User: The target is a bacterial ASCH domain-containing protein.

Target sequence: MLIPRALLDRIGGGEVTLAFRRWVKPTVKTGGTLKTAIGVLDIVRVEETAAESITEADAVSAGAPSLAVLLGELERRTGTLYRIELAYREPDPRIALREDDELSDEEFRGLAKRLHGMDQRAAGGAWTRRVLTGIERHPMQAAGDLAAQLGFEKEWLKTHVRKLKNLGLTVSHHPGYTLSPRGRTVLARLGR

Starting minibinder sequence: MSIEEEFYKAVEEKGELDNELIAKFFRKARPDEPEETKDEFVDQMEDQIDFISAKEFWEILKNY

Structure prediction before any mutation:
Amino acid sequence: MLIPRALLDRIGGGEVTLAFRRWVKPTVKTGGTLKTAIGVLDIVRVEETAAESITEADAVSAGAPSLAVLLGELERRTGTLYRIELAYREPDPRIALREDDELSDEEFRGLAKRLHGMDQRAAGGAWTRRVLTGIERHPMQAAGDLAAQLGFEKEWLKTHVRKLKNLGLTVSHHPGYTLSPRGRTVLARLGR
Amino acid sequence: MSIEEEFYKAVEEKGELDNELIAKFFRKARPDEPEETKDEFVDQMEDQIDFISAKEFWEILKNY
Repeated sequence: MLIPRALLDRIGGGEVTLAFRRWVKPTVKTGGTLKTAIGVLDIVRVEETAAESITEADAVSAGAPSLAVLLGELERRTGTLYRIELAYREPDPRIALREDDELSDEEFRGLAKRLHGMDQRAAGGAWTRRVLTGIERHPMQAAGDLAAQLGFEKEWLKTHVRKLKNLGLTVSHHPGYTLSPRGRTVLARLGR
Repeated sequence: MSIEEEFYKAVEEKGELDNELIAKFFRKARPDEPEETKDEFVDQMEDQIDFISAKEFWEILKNY
């Protein structure tokens, strides 16, 4: 299930609590979770519904401009109509990790070994320190411009920055990236 | 071989599901969509792609 960023912020604020989707096969289930740019959402309920059952209040709770706009968007799709109840559960666990910059020598050694392994597996050669340094020097630079400056393809860079983000070393913005407190500490210790 | 089967083979050969593969197979599955729609799709996948299977990804693509 995919949710536009503008709706995600309103879900995090509690304004948006519903989604309506027309699907052949749903990709979420009642009691499941969904990882998003704002963190983890609970999928409270997924149920089949009919267009006639959707109210103006439902359209507001789904963050739609109006019921007419919502129904018009759903009409362009094929499949079964679903009403999805969703709620913000917790921040992305990577947020807490990126603030963890008090690394023991053992923790740092383990992380450095993991970065070295990433560099060894890369067909184009070592990249982890180049990418971290590039982000440090060019904070908030759009991914396409940063990729061009570092000599990488845009989608390659985005995939590889995400690998560093999963270790808590980077923060994604719109646009671009910054180093986390953890990422700054790791980069400084790698350089020495 | 279907586009779906090509996709599973490509993921197996690469050993991972990455942005290059999802962008490539979005274009193959939806040749008439503008590049901006592909960019939105790739951006929305960012936080899920490392935690889903190739099969789960394909269902998300079909539903988009």

All structures and binding outcomes here are computed predictions rather than measurements.

In the first trial, is Q44Y predicted to bind the target more weakly or more strongly than the starting design?

Model: Much more weakly, the predictions suggest. Gln44, in binder helix 3, rests against target Leu2 and hydrogen-bonds to the backbone of Ile3. With tyrosine, no reliable binding arrangement emerges, perhaps because the ring is too bulky beside the target's N-terminus. The starting design remains the incumbent.

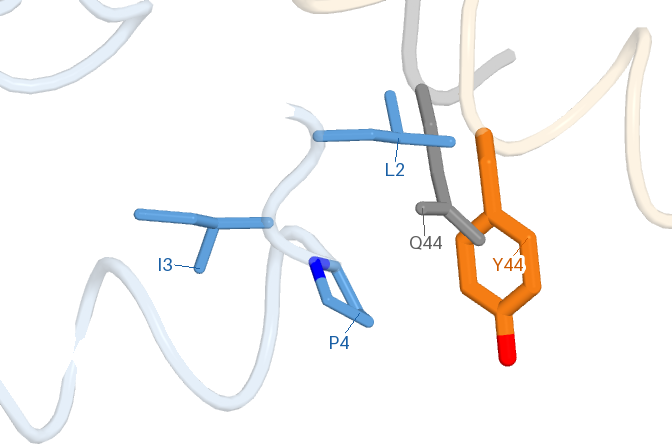
Q44Y near target Leu2, Ile3 and Pro4, with the old side chain gray, the new one orange and target residues blue. Throughout, dashed lines are the polar contacts of just the one model drawn; the description keeps to bonds found in a majority of the models.

User: Would K38R together with E59Y be expected to mature affinity?

Model: No, predicted affinity erodes sharply. Binder Lys38, in helix 3, forms a salt bridge with target Glu155, while binder Glu59, in helix 4, lies against target Lys25. The variant has no dependable placement, and this trial cannot apportion the blame. Neither mutation is kept.

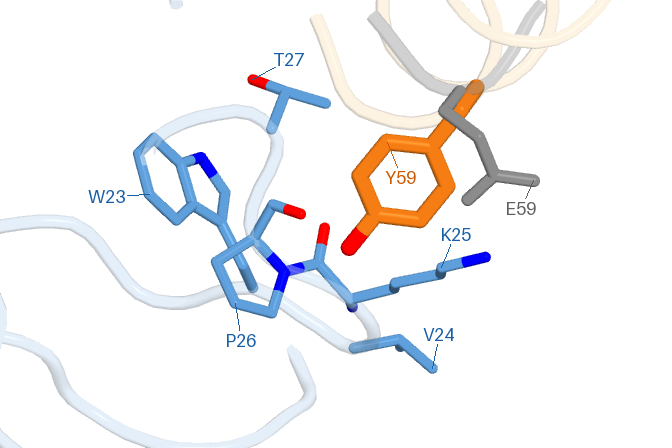
E59Y near target Trp23, Val24, Lys25 and Thr27, with the variant laid onto the earlier design's pose.

User: Sort N63Q into one of three predicted bins: stronger binder, weaker binder, or no change.

Model: No change in predicted binding. Asn63, in binder helix 4, touches target Trp23 and hydrogen-bonds to the Lys25 backbone. The longer glutamine does both and also reaches the Val24 backbone. Binder Lys55 ends up near target Lys25, however, and repulsion may offset the extra bond. Asn63 stays.

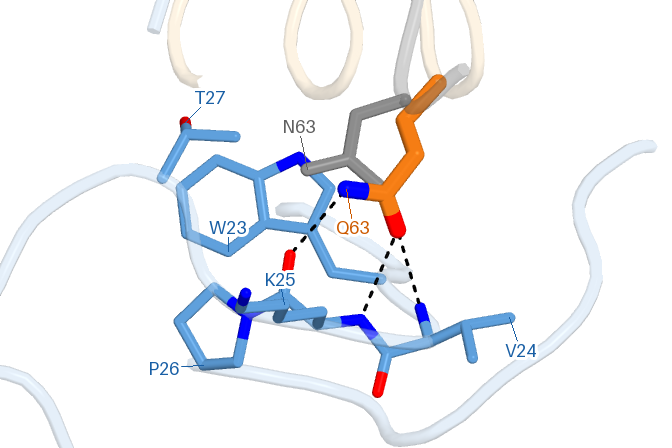
N63Q beside target Trp23, Val24 and Lys25.

User: Would E59Y alone outcompete the incumbent for the target?

Model: Yes, it is predicted to. Where glutamate only leans on target Lys25, tyrosine contacts both Lys25 and Thr27 and hydrogen-bonds to the backbone of Val24 and Lys25. That fuller engagement may outweigh losses elsewhere, including the hydrogen bonds from binder Asn19 to target Glu155 and from binder Asn63 to target Lys25. E59Y joins the incumbent, which suggests the earlier pair suffered from K38R or from the combination.

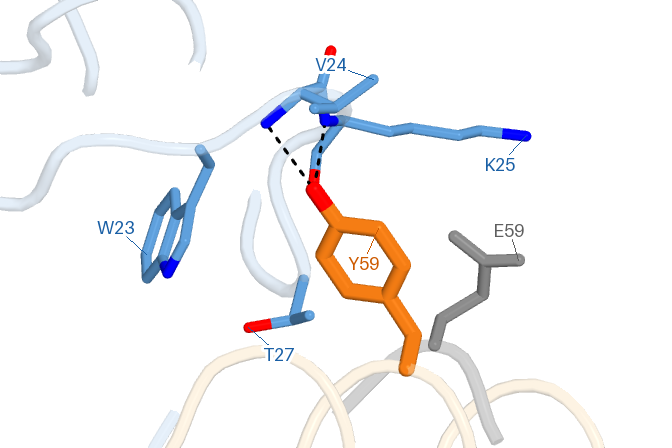
E59Y alongside target Val24, Lys25 and Thr27.

User: Would E20M make predicted binding weaker or stronger?

Model: Weaker, most likely. Glu20, in binder helix 2, sits against target Glu155. Methionine keeps that contact, removes a negative charge and reaches target Trp156, which sounds favorable. But binder Asn19 loses its packing against target Lys158, and binder Asp50 its packing against target Arg162, so the cost may lie elsewhere in the interface. Glu20 is retained.

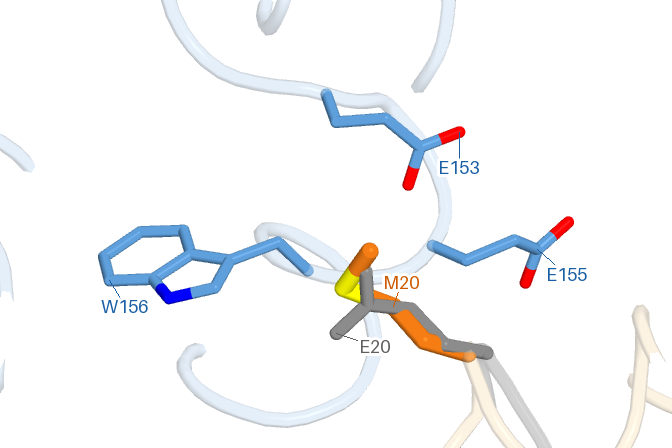
E20M near target Glu153, Glu155 and Trp156.

User: Is N19E expected to mature affinity?

Model: No, predicted affinity stays flat. Asn19, in binder helix 2, hydrogen-bonds to target Thr159 and Arg162. Glutamate keeps the Thr159 bonds and forms a salt bridge with Arg162, a natural partner for an acid. Meanwhile, that arginine loses its backbone hydrogen bond with binder Leu17 and its packing with binder Asp50, so gains and losses may cancel. The incumbent stands.

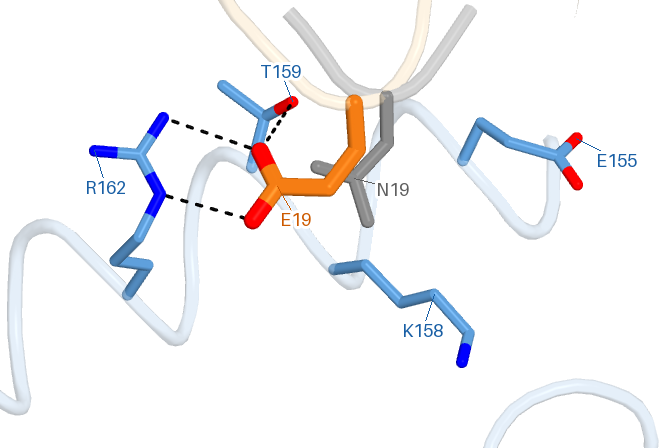
N19E among target Glu155, Lys158, Thr159 and Arg162.

User: Where does L17K belong: stronger, weaker or unchanged?

Model: Among the stronger binders, by prediction. This binder loop residue hydrogen-bonds to target Arg162 through its backbone, whether leucine or lysine, and the new side chain adds no contact. Any benefit seems indirect: binder Asn19 regains its bond to target Glu155 while leaving Lys158, and binder Gln44 returns to target Leu2. The incumbent now carries L17K and E59Y.

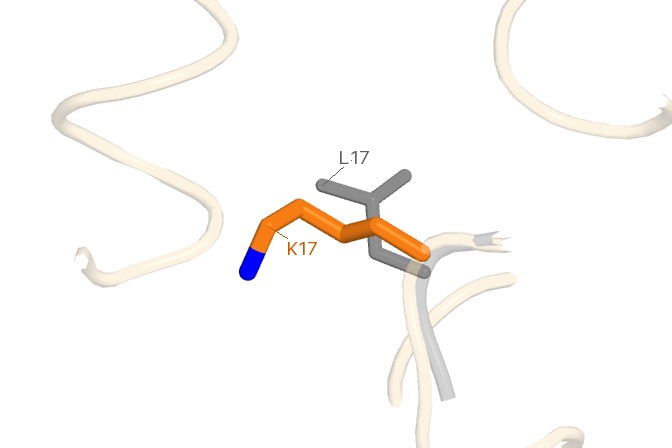
L17K, with no target residue close enough to be drawn.

User: With Lys17 in place, would N19E outcompete the incumbent?

Model: No, it is expected to lose by a wide margin. Glutamate again bridges to target Arg162 and holds Thr159, but gives up asparagine's hydrogen bond to target Glu155 and puts a negative charge beside it. Binder Asp43 also leaves target His174. These changes may contribute, though they do not clearly explain so large a drop. Asn19 stays.

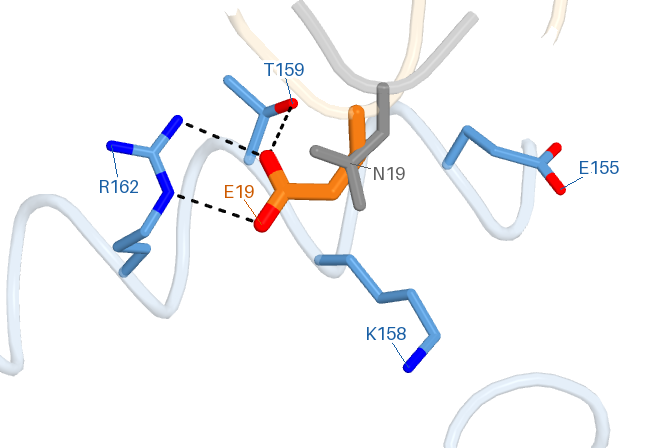
N19E with target Glu155, Lys158, Thr159 and Arg162.

User: Is the Y64D variant predicted to bind more weakly or more strongly?

Model: Probably neither; the two are predicted to be roughly equal. Tyr64, the binder's C-terminal residue, touches target Leu2 and uses its backbone to hydrogen-bond with target Arg77. Aspartate preserves both interactions, so the ring appears dispensable in this setting. The mutation is not adopted.

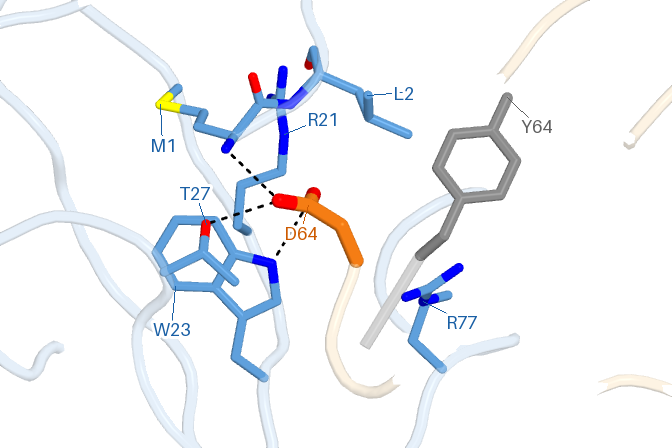
Y64D near target Leu2, Trp23 and Arg77, with the old binder laid onto the new pose.

User: Is Y59H modelled as an affinity-maturing change?

Model: No, computed affinity holds level. In the current incumbent, Tyr59 lies against target Lys25 but no longer makes its earlier hydrogen bonds. Histidine only grazes target Lys25 and Thr27, so close packing here seems unnecessary. Tyr59 remains.

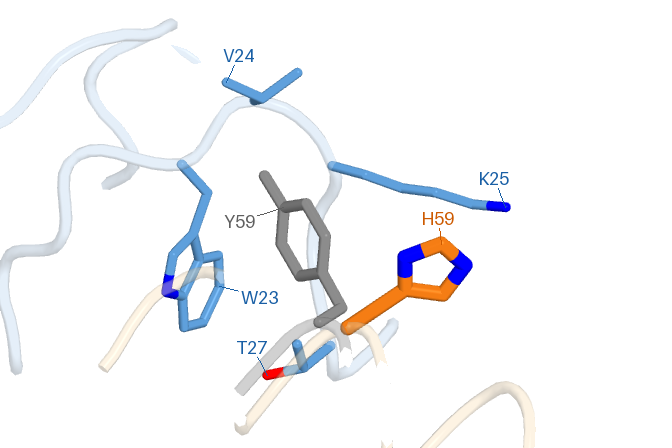
Y59H beside target Lys25 and Thr27.

User: Which bin does Q44R fall into: stronger, weaker or no change?

Model: A far weaker binder, as modelled. Binder Gln44 nestles against target Leu2, and with arginine the complex cannot be placed with confidence. Tyrosine had the same effect, which suggests that this spot has little room for larger side chains, aromatic or charged. Gln44 is kept.

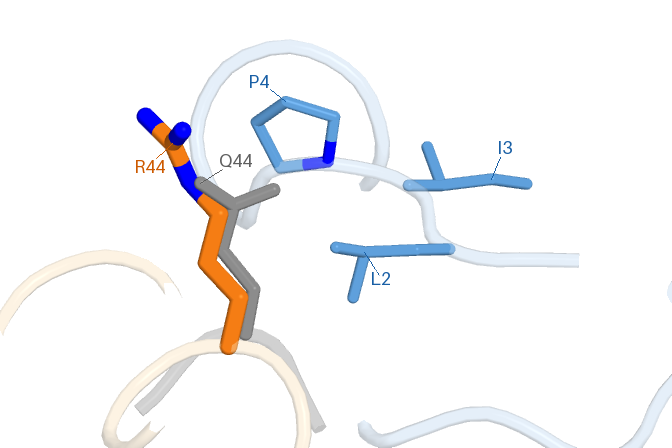
Q44R next to target Leu2, Ile3 and Pro4.

User: Could Y59I beat the incumbent to the target?

Model: No, the predictions have it losing. Isoleucine contacts target Thr27 as well as the Lys25 that tyrosine touches, and binder Asn63 regains its hold on target Trp23 and Lys25. However, binder Glu46 loses a hydrogen bond to target His174. That distant loss may matter, since the local contacts do not explain the decline. The incumbent is unchanged.

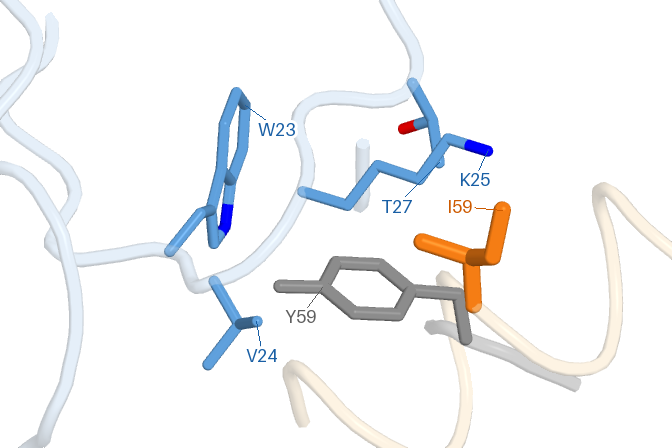
Y59I near target Trp23, Lys25 and Thr27.

User: Is N19E combined with Y59A predicted to bind more weakly or more strongly?

Model: More strongly, the predictions suggest. Binder Glu19 forms its salt bridge with target Arg162 and packs against Glu155, Lys158, Thr159 and, unlike in its previous trial, Arg162 itself. Binder Ala59 gives up tyrosine's contact with target Lys25 and merely brushes Thr27.

N19E alone fares far worse on this same incumbent, so the small alanine may let the binder settle in a way that suits Glu19. Y59A is never tried alone, so the gain belongs to the pair. Both are carried forward.

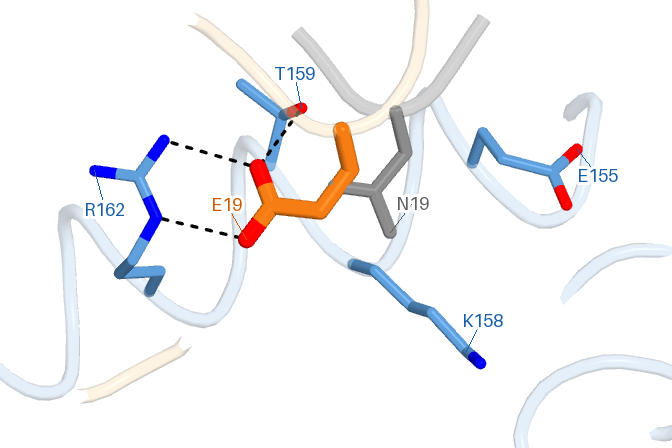
N19E amid target Glu155, Lys158, Thr159 and Arg162.

User: Would E16K plus A59H be expected to mature affinity?

Model: No, predicted affinity erodes. Glu16, in a binder loop, forms a salt bridge with target Lys163, and lysine replaces that attraction with like charges. Binder His59 makes firmer contact with target Thr27 than alanine does and hydrogen-bonds to the Lys25 backbone, while binder Glu19 loses its packing against target Arg162. Either mutation could be responsible, and neither is kept.

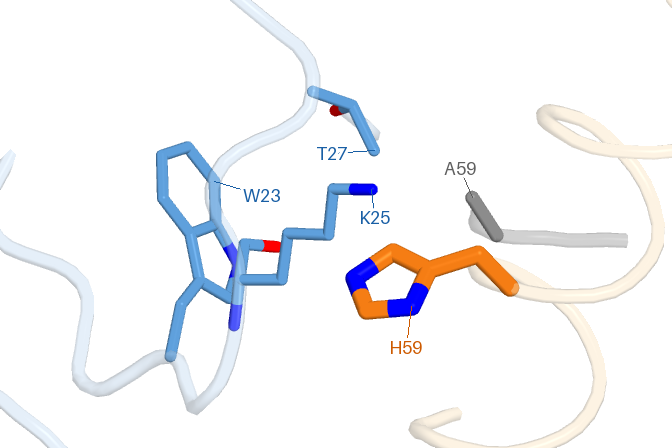
A59H beside target Trp23, Lys25 and Thr27.

User: And E16K by itself: stronger, weaker or no change?

Model: No change is predicted. The salt bridge to target Lys163 again gives way to like charges, and binder Glu19 again packs less against target Arg162, yet neither seems costly alone. The previous decline therefore points to His59, either by itself or together with Lys16. Glu16 stays.

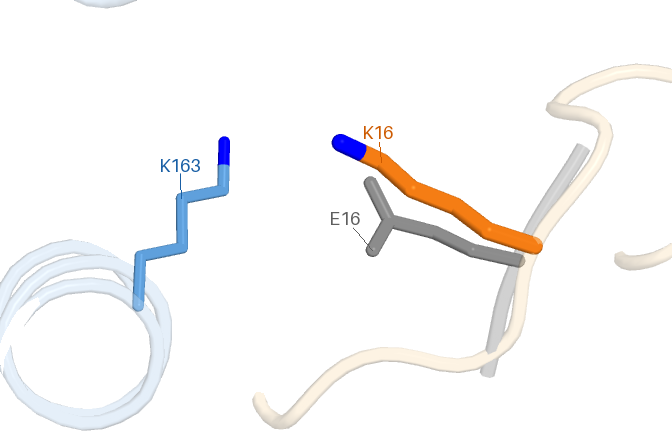
E16K next to target Lys163.

User: Would E16K with Y64D outcompete the incumbent?

Model: No, it is predicted to lose heavily. The mutations remove binder Glu16's salt bridge to target Lys163 and the binder Tyr64 ring beside target Leu2, and no trustworthy binding arrangement results. Each is neutral alone, though Y64D is tried singly only on an earlier incumbent. Weakening two separate sites at once may be more than the interface tolerates. Both are rejected.

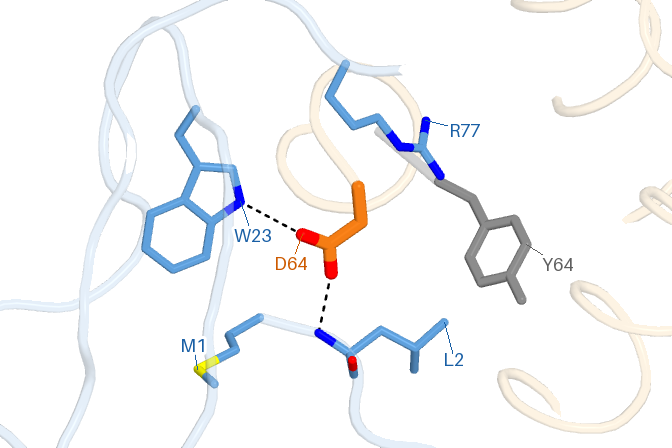
Y64D near target Met1, Leu2, Trp23 and Arg77.

User: Which design comes out best overall?

Model: The incumbent from the N19E and Y59A trial, which differs from the start by L17K, N19E and E59A. It is predicted to bind far better than the starting design, with a confidently modelled interface.

Final sequence: MSIEEEFYKAVEEKGEKDEELIAKFFRKARPDEPEETKDEFVDQMEDQIDFISAKEFWAILKNY

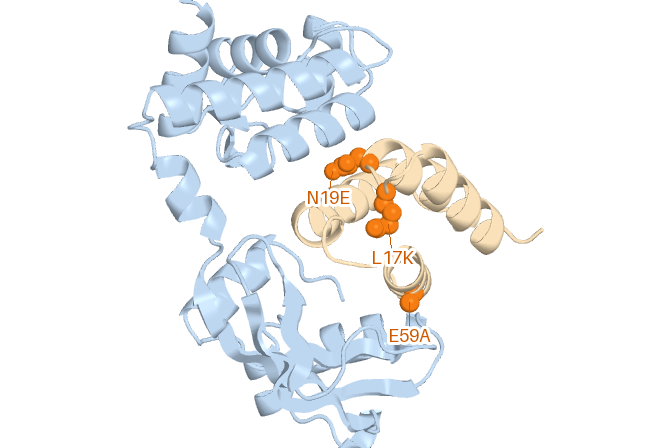
The whole final complex, with the target pale blue, the binder pale orange and side chains that differ from the start as orange spheres.

User: What does this target want from a binder?

Model: The predictions favor acidic side chains facing its basic patch. Binder Glu19 and Asp50 pair with target Arg162, Asp43 with Lys158, Glu46 with Lys165, and Asp47 with Arg94 and Lys165. Target Glu155 takes the opposite charge, from binder Arg27 and Lys38. Target Leu2 is surrounded by binder Phe41, Gln44, Met45, Ile60 and Tyr64, a largely hydrophobic cluster. Most of these positions are never mutated, so their roles are inferred from contacts.

Among the binder positions tested, the predictions favor glutamine at 44 over bulkier residues, lysine over leucine at 17, glutamate over methionine at 20, and Glu19 when paired with a small Ala59. Position 63 accepts either amide. They argue against isoleucine at 59, K38R combined with E59Y, and E16K combined with A59H or Y64D. Extra local contacts do not reliably improve predicted binding, and a mutation that is neutral in one design can be costly in the next.